Q: The target is plasmid stabilization protein: MTYELTWSRQAKRAITHDLPEAVAAACLEFVLGPLRDNPHRVGKALRPPLDGLHSARRGEFRVVYAIDDGRVRIHLIDIRHRRDAYRSR

The starting nanobody, numbered sequentially, is: QWQLVESGGGLVQAGGSLRLSCTASGFTISNALMGWYRQTAGNEREWVAIIFDDGSARYADSVKGRFTISRDNAKNTVYLQMNSLKPEDTAVYYCAAYNVGRSESTHWGQGTPVTVSS

Folding the sequences together gives this model.
């Protein structure tokens, strides 16, 4: 069963504007495929104060999302480009 | 039985224009992320443009400034206005719909061929 996606304003802006073209394309393939198919396995649950949310990293982007298993929905909260100048935390 | 039907493809001279249409039946596009992709023989489909439910859009670099994606939710239809066409735009163009029900992934249309002659 594939989860339905909903998009925050920030997530839409990342896709339409902020990400480089190749990164936006890769992010779309990820969120519309693997993330929708198995949101619990492709990312990690976040710690407070973001508890209840998940994060997934792939290549040059990071997606923060909420899972609603009851409605079979994912809300994409934040999508950011991973900058080469920043260390992973 | 959900369908996307593309139309508007054909043969056009370089520098010309075409408007592609994609009409959905069996579901509403009102909340869907919609897109246009294209494919040449022997290659993977490449995305061309996407448009969100609020009308915000993104274009592949190869078509920026020449193509415009739009939607008319009342007609359940998405458009791709293609201007300043080049021979390298020759492809089969596919409409795609995302976020259409829990049991379904991406809906694809059957494709509409576009040929741009030099």

A: Every structure and binding outcome here is a prediction from computer-modelled interfaces, not a measurement.

Q: The first round changes the nanobody's CDR2 with Asp53→Ile. The starting design has no reliable placement on the target, so Asp53 has no known partner. Does this bring about stronger binding?

A: No, predicted binding weakens. The variant cannot be placed reliably either, so contacts offer no explanation. The starting design remains the current lead.

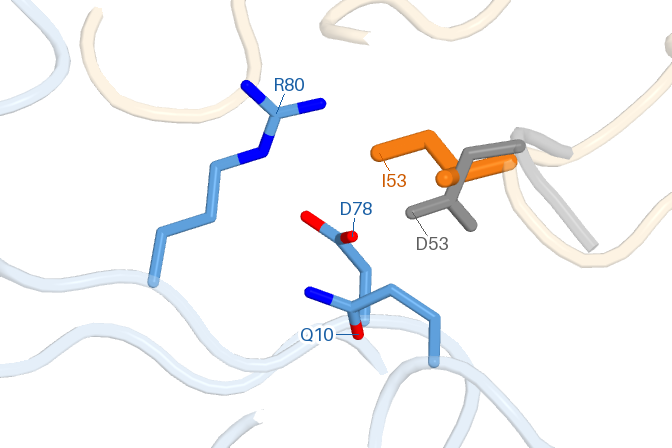
Asp53→Ile near target Gln10, Asp78 and Arg80, with the old binder overlaid on the new pose (old side chain gray, new orange, target blue). Throughout, dashed lines are the polar contacts of just the one model drawn; the discussion ignores those that don't recur across predictions.

Q: Does Phe52→Tyr/Arg58→Tyr, at two CDR2 positions whose contacts are equally uncertain, leave binding intact?

A: No, it impairs predicted binding. No trustworthy pose emerges, and the two effects cannot be separated.

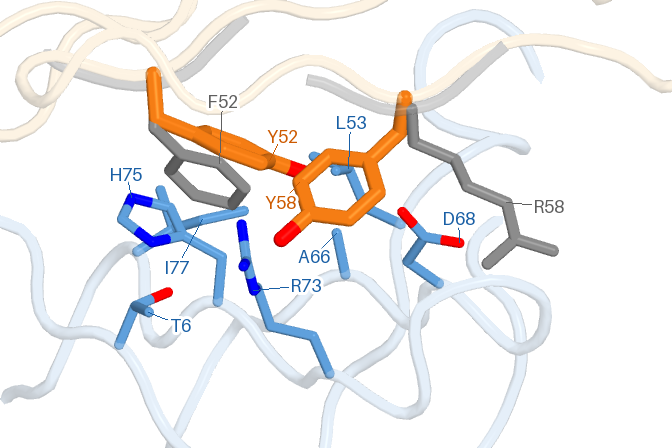
Phe52→Tyr/Arg58→Tyr near target Thr6, Arg73 and His75, with the old binder overlaid on the new pose.

Q: Ala57, also in CDR2, has no assignable partner either. Does Ala57→His lose or gain affinity?

A: It gains a great deal of predicted affinity and becomes the current lead. The nanobody now takes a defined pose, although His57 only grazes target Thr16, too little to explain the gain.

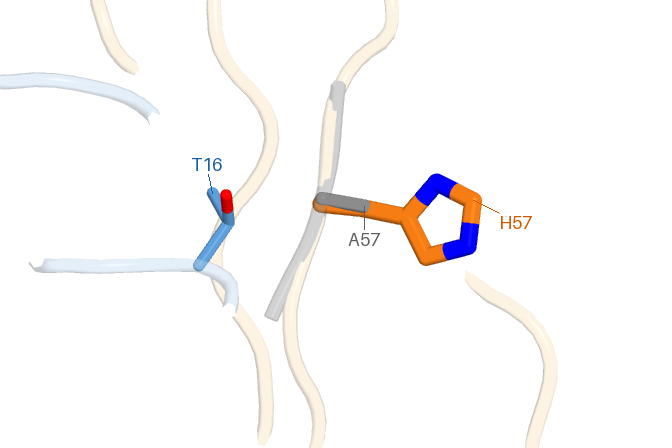
Ala57→His beside target Thr16.

Q: In CDR3, Asn99 rests against target Leu5 and hydrogen-bonds to its backbone. Is the Asn99→Ile variant a stronger or weaker binder than the current lead?

A: Weaker, by prediction. Isoleucine's side chain cannot hydrogen-bond and finds no steady contact, so the likely cost is giving up an interaction with nothing in return.

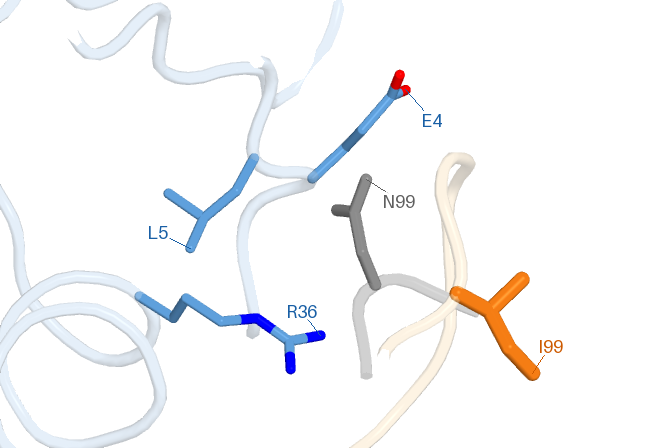
Asn99→Ile with target Glu4, Leu5 and Arg36.

Q: The nanobody's Phe52 nestles against target Trp7, Lys12, Ile15 and Thr16. Should I expect Phe52→His to boost binding?

A: No, expect a steep decline, with no dependable pose. A smaller, more polar ring probably suits this largely nonpolar patch poorly.

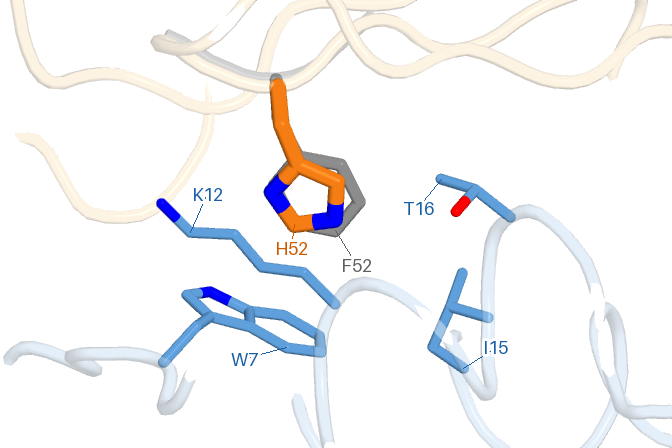
Phe52→His among target Trp7, Lys12, Ile15 and Thr16.

Q: The nanobody's Arg58 hydrogen-bonds to the backbone of target Ile15 and Leu19 and leans on Thr16, while Gly101 in CDR3 brushes target Arg36. Would Arg58→Ile/Gly101→Trp be worth keeping?

A: No, predicted binding declines sharply and the pose becomes uncertain. Isoleucine cannot supply arginine's hydrogen bonds, and tryptophan may crowd the loop; either could be responsible.

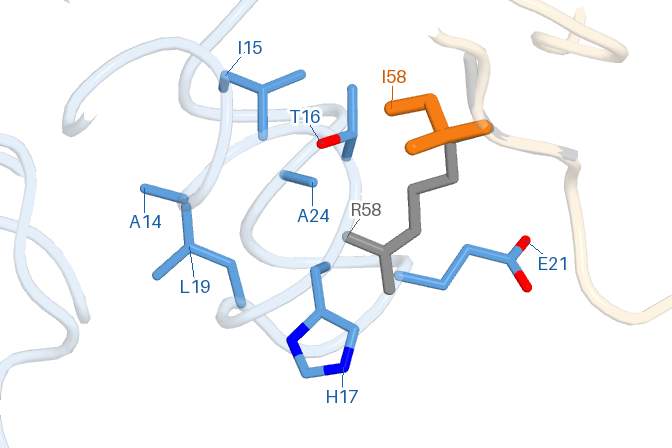
Arg58→Ile overlaid on the earlier pose, near target Ile15, Thr16 and Leu19.

Q: In the current lead, Asp53 forms a salt bridge with target Lys12. Does Asp53→Glu strengthen binding?

A: No, predicted binding roughly matches the current lead, which keeps Asp53. Glutamate preserves the bridge, suggesting that either acid can reach, though framework Trp47 loses contact with target Glu21.

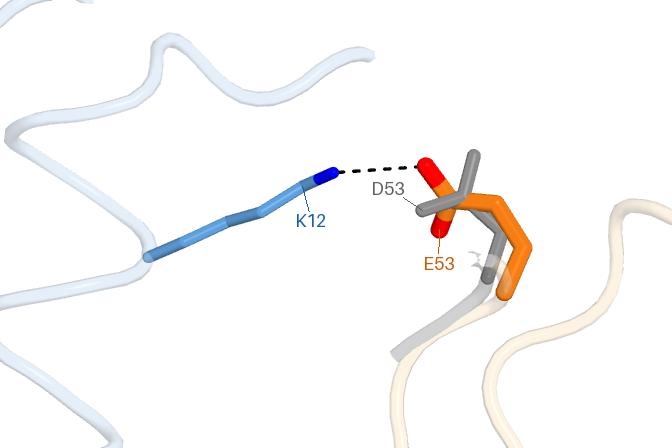
Asp53→Glu beside target Lys12.

Q: Leu33 in CDR1 lies against target Leu32, and the nanobody's His57 skims target Thr16. Does Leu33→Tyr/His57→Trp leave binding intact?

A: No, it severely impairs modelled binding, leaving no credible pose. Both replacements are bulkier and may not fit, but neither is tested alone.

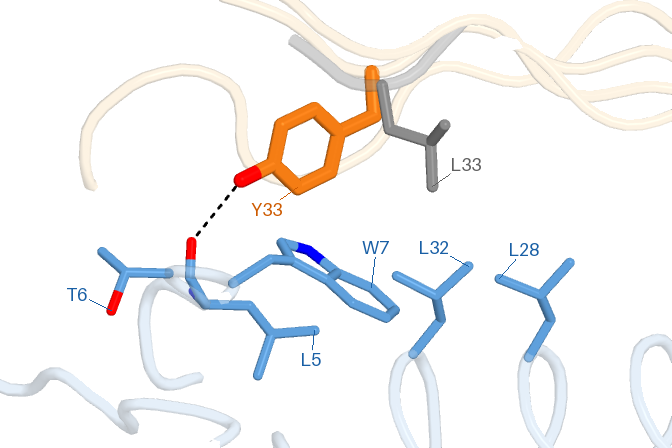
Leu33→Tyr with target Trp7, Leu28 and Leu32.

Q: Tyr98 in CDR3 also sits against target Leu32. Does Tyr98→His lose or gain affinity?

A: It gains substantially in the prediction, so the current lead now carries His57 and His98. The new histidine still touches target Leu32. Its smaller ring may fit more easily, but the contacts do not reveal why it helps.

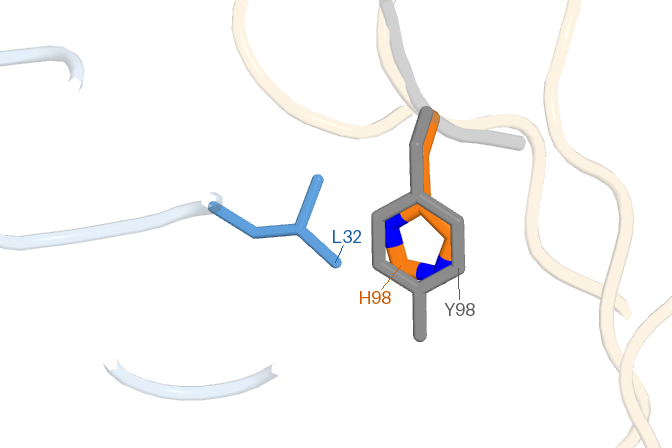
Tyr98→His beside target Leu32.

Q: The next round is Arg58→Gly, at the residue that holds the backbone of target Ile15 and Leu19. Is this a stronger or weaker binder?

A: Much weaker, as modelled. The hydrogen bonds vanish, and glycine scarcely reaches target Thr16. The nanobody's Trp47 trades target Glu21 for Leu28, and its Leu33 picks up target Trp7, but these contacts apparently cannot replace arginine's grip.

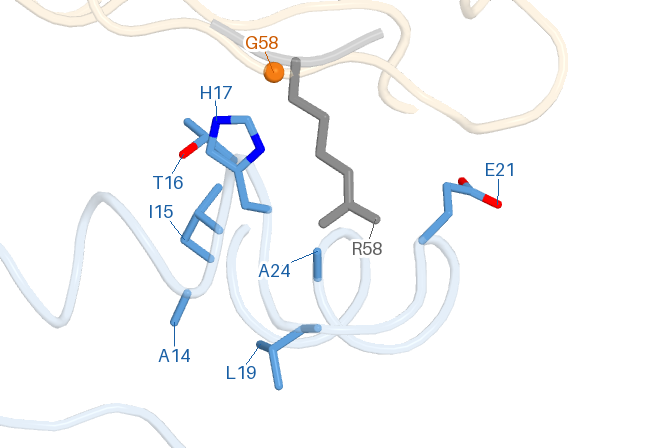
Arg58→Gly with target Ile15, Thr16, Leu19 and Glu21.

Q: Ile50 in CDR2 presses on target Leu28. Should I expect a boost from Ile50→Phe/Arg58→Asn, which also replaces that backbone-binding arginine?

A: No, expect a large decline and no settled pose. Asparagine is probably too short to make arginine's bonds, and phenylalanine may add crowding, though their shares are unknown.

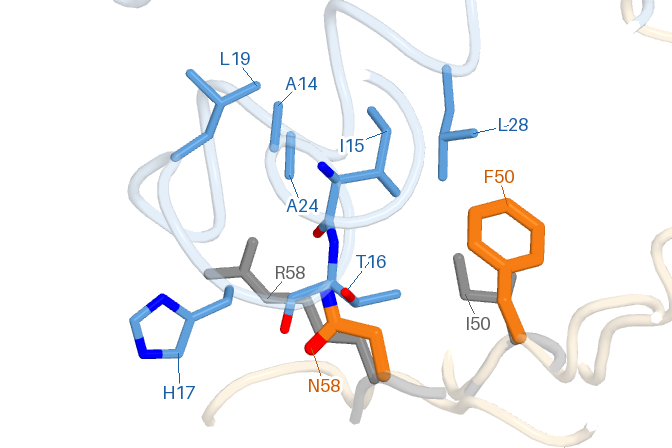
Ile50→Phe/Arg58→Asn overlaid on the earlier pose, near target Ile15, Leu19 and Leu28.

Q: The nanobody's Phe52 covers the patch around target Trp7, and its His98 meets target Leu32. If Phe52→Arg/His98→Pro were adopted, would it be worth keeping?

A: No, computed binding falls heavily, and the nanobody has no clear placement. A charge on the nonpolar patch, close to target Lys12, could be the cause, as could proline distorting CDR3.

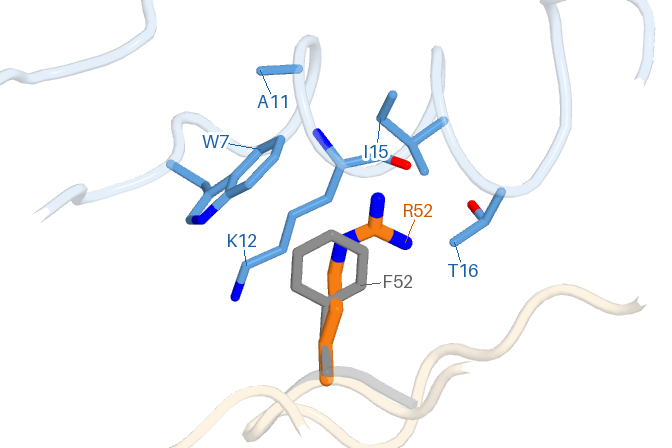
Phe52→Arg overlaid on the earlier pose, near target Trp7, Lys12 and Ile15.

Q: Phe52→Asp/His57→Tyr replaces that same phenylalanine and the histidine grazing target Thr16. Does it bring about stronger binding than the current lead's?

A: No, predicted binding weakens greatly, without a reliable pose. Aspartate plausibly fails to cover the nonpolar surface, but the tyrosine may contribute too.

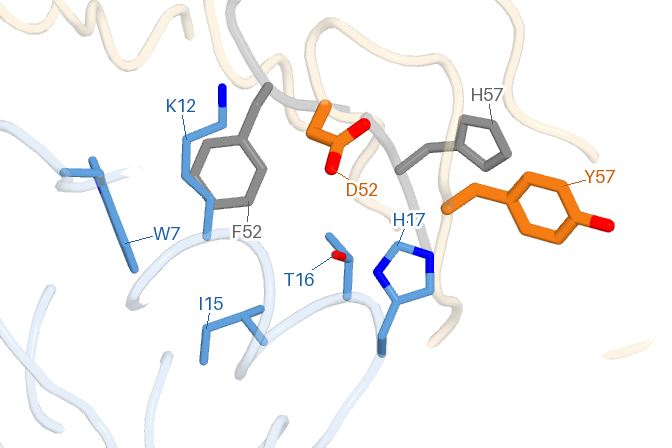
Phe52→Asp/His57→Tyr with target Trp7, Lys12, Ile15, Thr16 and His17.

Q: Phe52→Trp puts a different aromatic where phenylalanine meets target Trp7, Lys12, Ile15 and Thr16. Does it leave binding intact?

A: No, it badly impairs predicted binding. Tryptophan touches the same residues, and the nanobody's Leu33 gains contact with target Leu32, but its Asp53 loses the salt bridge to target Lys12. The larger ring seems to disturb its neighbours.

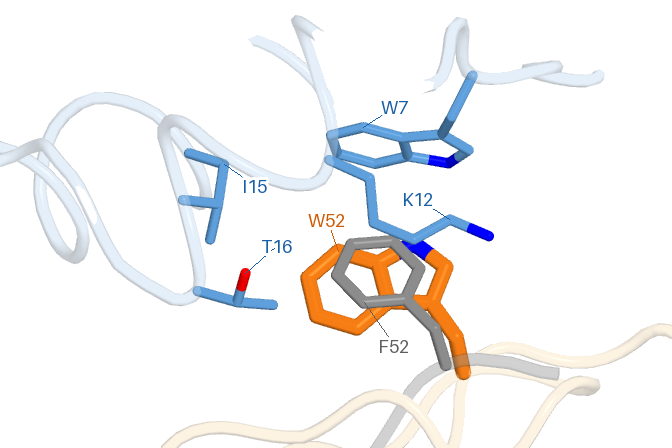
Phe52→Trp among target Trp7, Lys12, Ile15 and Thr16.

Q: Arg102 in CDR3 lies against target Val72. Does Arg102→Lys lose or gain affinity?

A: Neither, by prediction, so Arg102 stays. Lysine keeps that contact and adds a backbone-to-backbone hydrogen bond with target Thr2. Either long side chain can probably provide the packing.

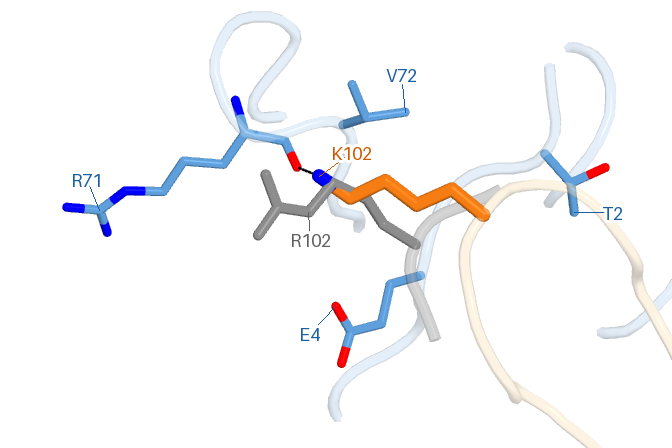
Arg102→Lys with target Thr2, Glu4, Arg71 and Val72.

Q: The nanobody's His57 makes only glancing contact with target Thr16. Is the His57→Thr variant a stronger or weaker binder?

A: Far weaker in the prediction. Threonine touches the same residue just as lightly, so direct contacts do not explain the preference for histidine.

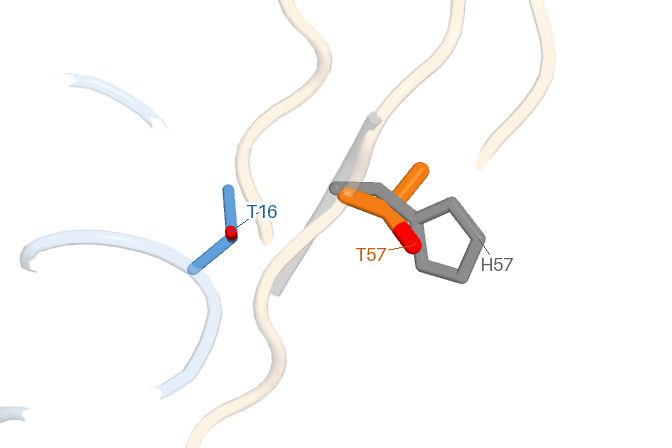
His57→Thr beside target Thr16.

Q: His57→Ala/Asn99→Asp changes that histidine and the asparagine bonded to the backbone of target Leu5. Should I expect a boost?

A: No, expect a marked decline. The pose shifts, with Ala57 still brushing target Thr16 and Asp99 now hydrogen-bonding to target Trp7. Undoing the earlier histidine gain probably matters, though aspartate's part is not isolated.

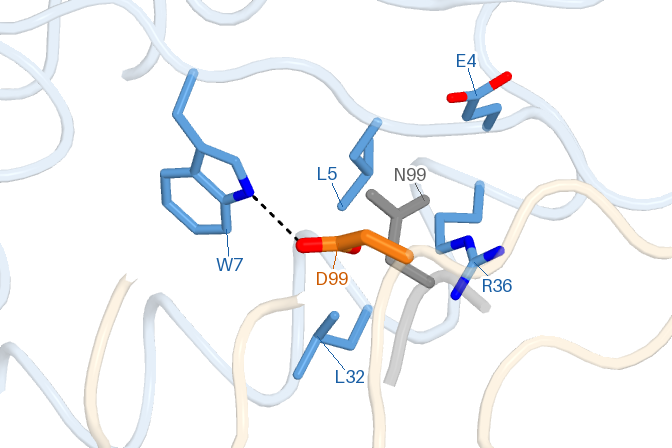
Asn99→Asp with target Leu5, Trp7 and Arg36.

Q: In CDR3, Asn99 bonds to target Leu5, and Ser103 pairs backbone to backbone with target Thr2; in CDR2, Phe52 covers target Trp7, Lys12, Ile15 and Thr16. With CDR3 left as it is, would Phe52→Val be worth keeping?

A: No, predicted binding drops steeply and no convincing pose remains. Valine is nonpolar but probably too short to span the patch.

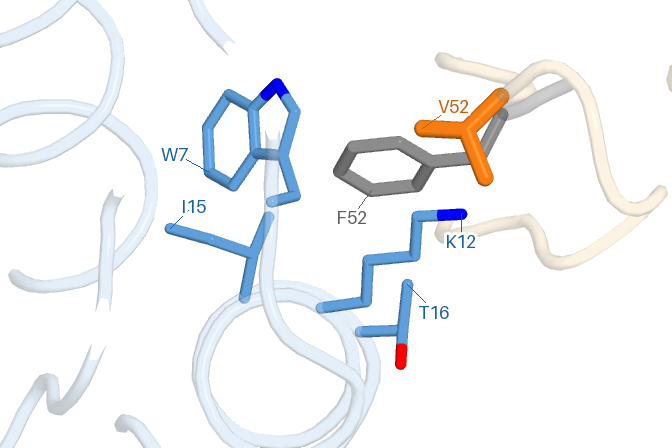
Phe52→Val overlaid on the earlier pose, near target Trp7, Lys12, Ile15 and Thr16.

Q: Asn99→Pro/Ser103→Gly changes the CDR3 residues bonded to target Leu5 and Thr2. Does it bring about stronger binding?

A: Yes, stronger binding is predicted, making this the current lead. Gly103 keeps the bond to target Thr2, Pro99's backbone hydrogen-bonds to target Arg36, and the nanobody's Val100 gains a backbone-to-backbone bond with target Leu5. The loop may settle into a shape that more than repays the lost asparagine bond, but neither change can be credited alone.

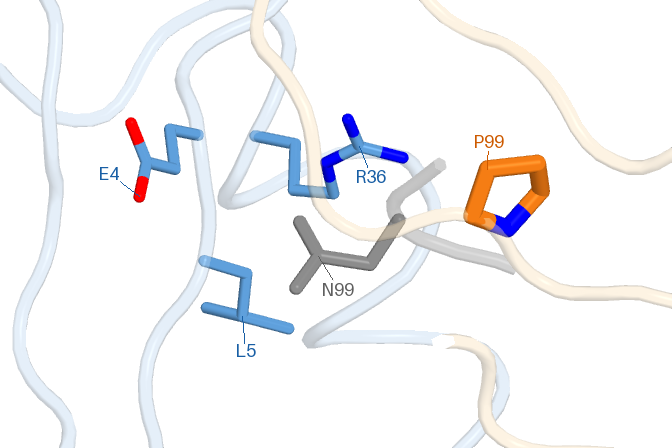
Asn99→Pro with target Glu4, Leu5 and Arg36.

Q: Which design ranks best overall?

A: The one carrying Ala57→His/Tyr98→His/Asn99→Pro/Ser103→Gly, which has a confidently modelled interface and is predicted to bind far better than the start. Its sequence is: QWQLVESGGGLVQAGGSLRLSCTASGFTISNALMGWYRQTAGNEREWVAIIFDDGSHRYADSVKGRFTISRDNAKNTVYLQMNSLKPEDTAVYYCAAHPVGRGESTHWGQGTPVTVSS

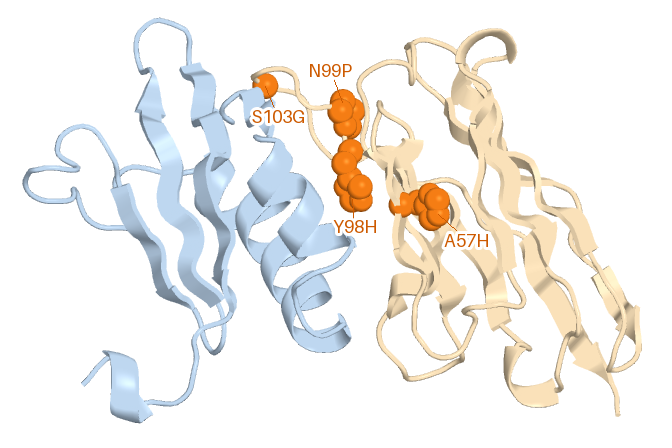
The whole final complex, with the target pale blue, the nanobody pale orange and side chains that differ from the start as orange spheres.

Q: What does this target want from a binder?

A: In CDR2, the predictions favor Phe52, a nonpolar ring sized for the patch at target Trp7 and Ile15, and Arg58, a long hydrogen-bond donor reaching the backbone of target Ile15 and Leu19. The nanobody's acidic Asp53 and Asp54 pair with target Lys12, and glutamate also serves at 53. Its Ile50 meets target Leu28, while framework Trp47 and Asp61 contact target Glu21, the aspartate despite their like charges.

They also favor histidine at nanobody positions 57 and 98, for reasons the contacts leave open. CDR3 works largely through its backbone, which bonds to target Thr2, Leu5 and Arg36, and fares best with Pro99 and Gly103 together. Arginine or lysine at 102 can cover target Val72.

The predictions argue against making nanobody position 52 smaller, larger or more polar, shortening Arg58, or removing a hydrogen bond at 99 without compensation. They also warn against treating a light contact as dispensable, since His57 hardly touches the target yet accounts for a large predicted gain.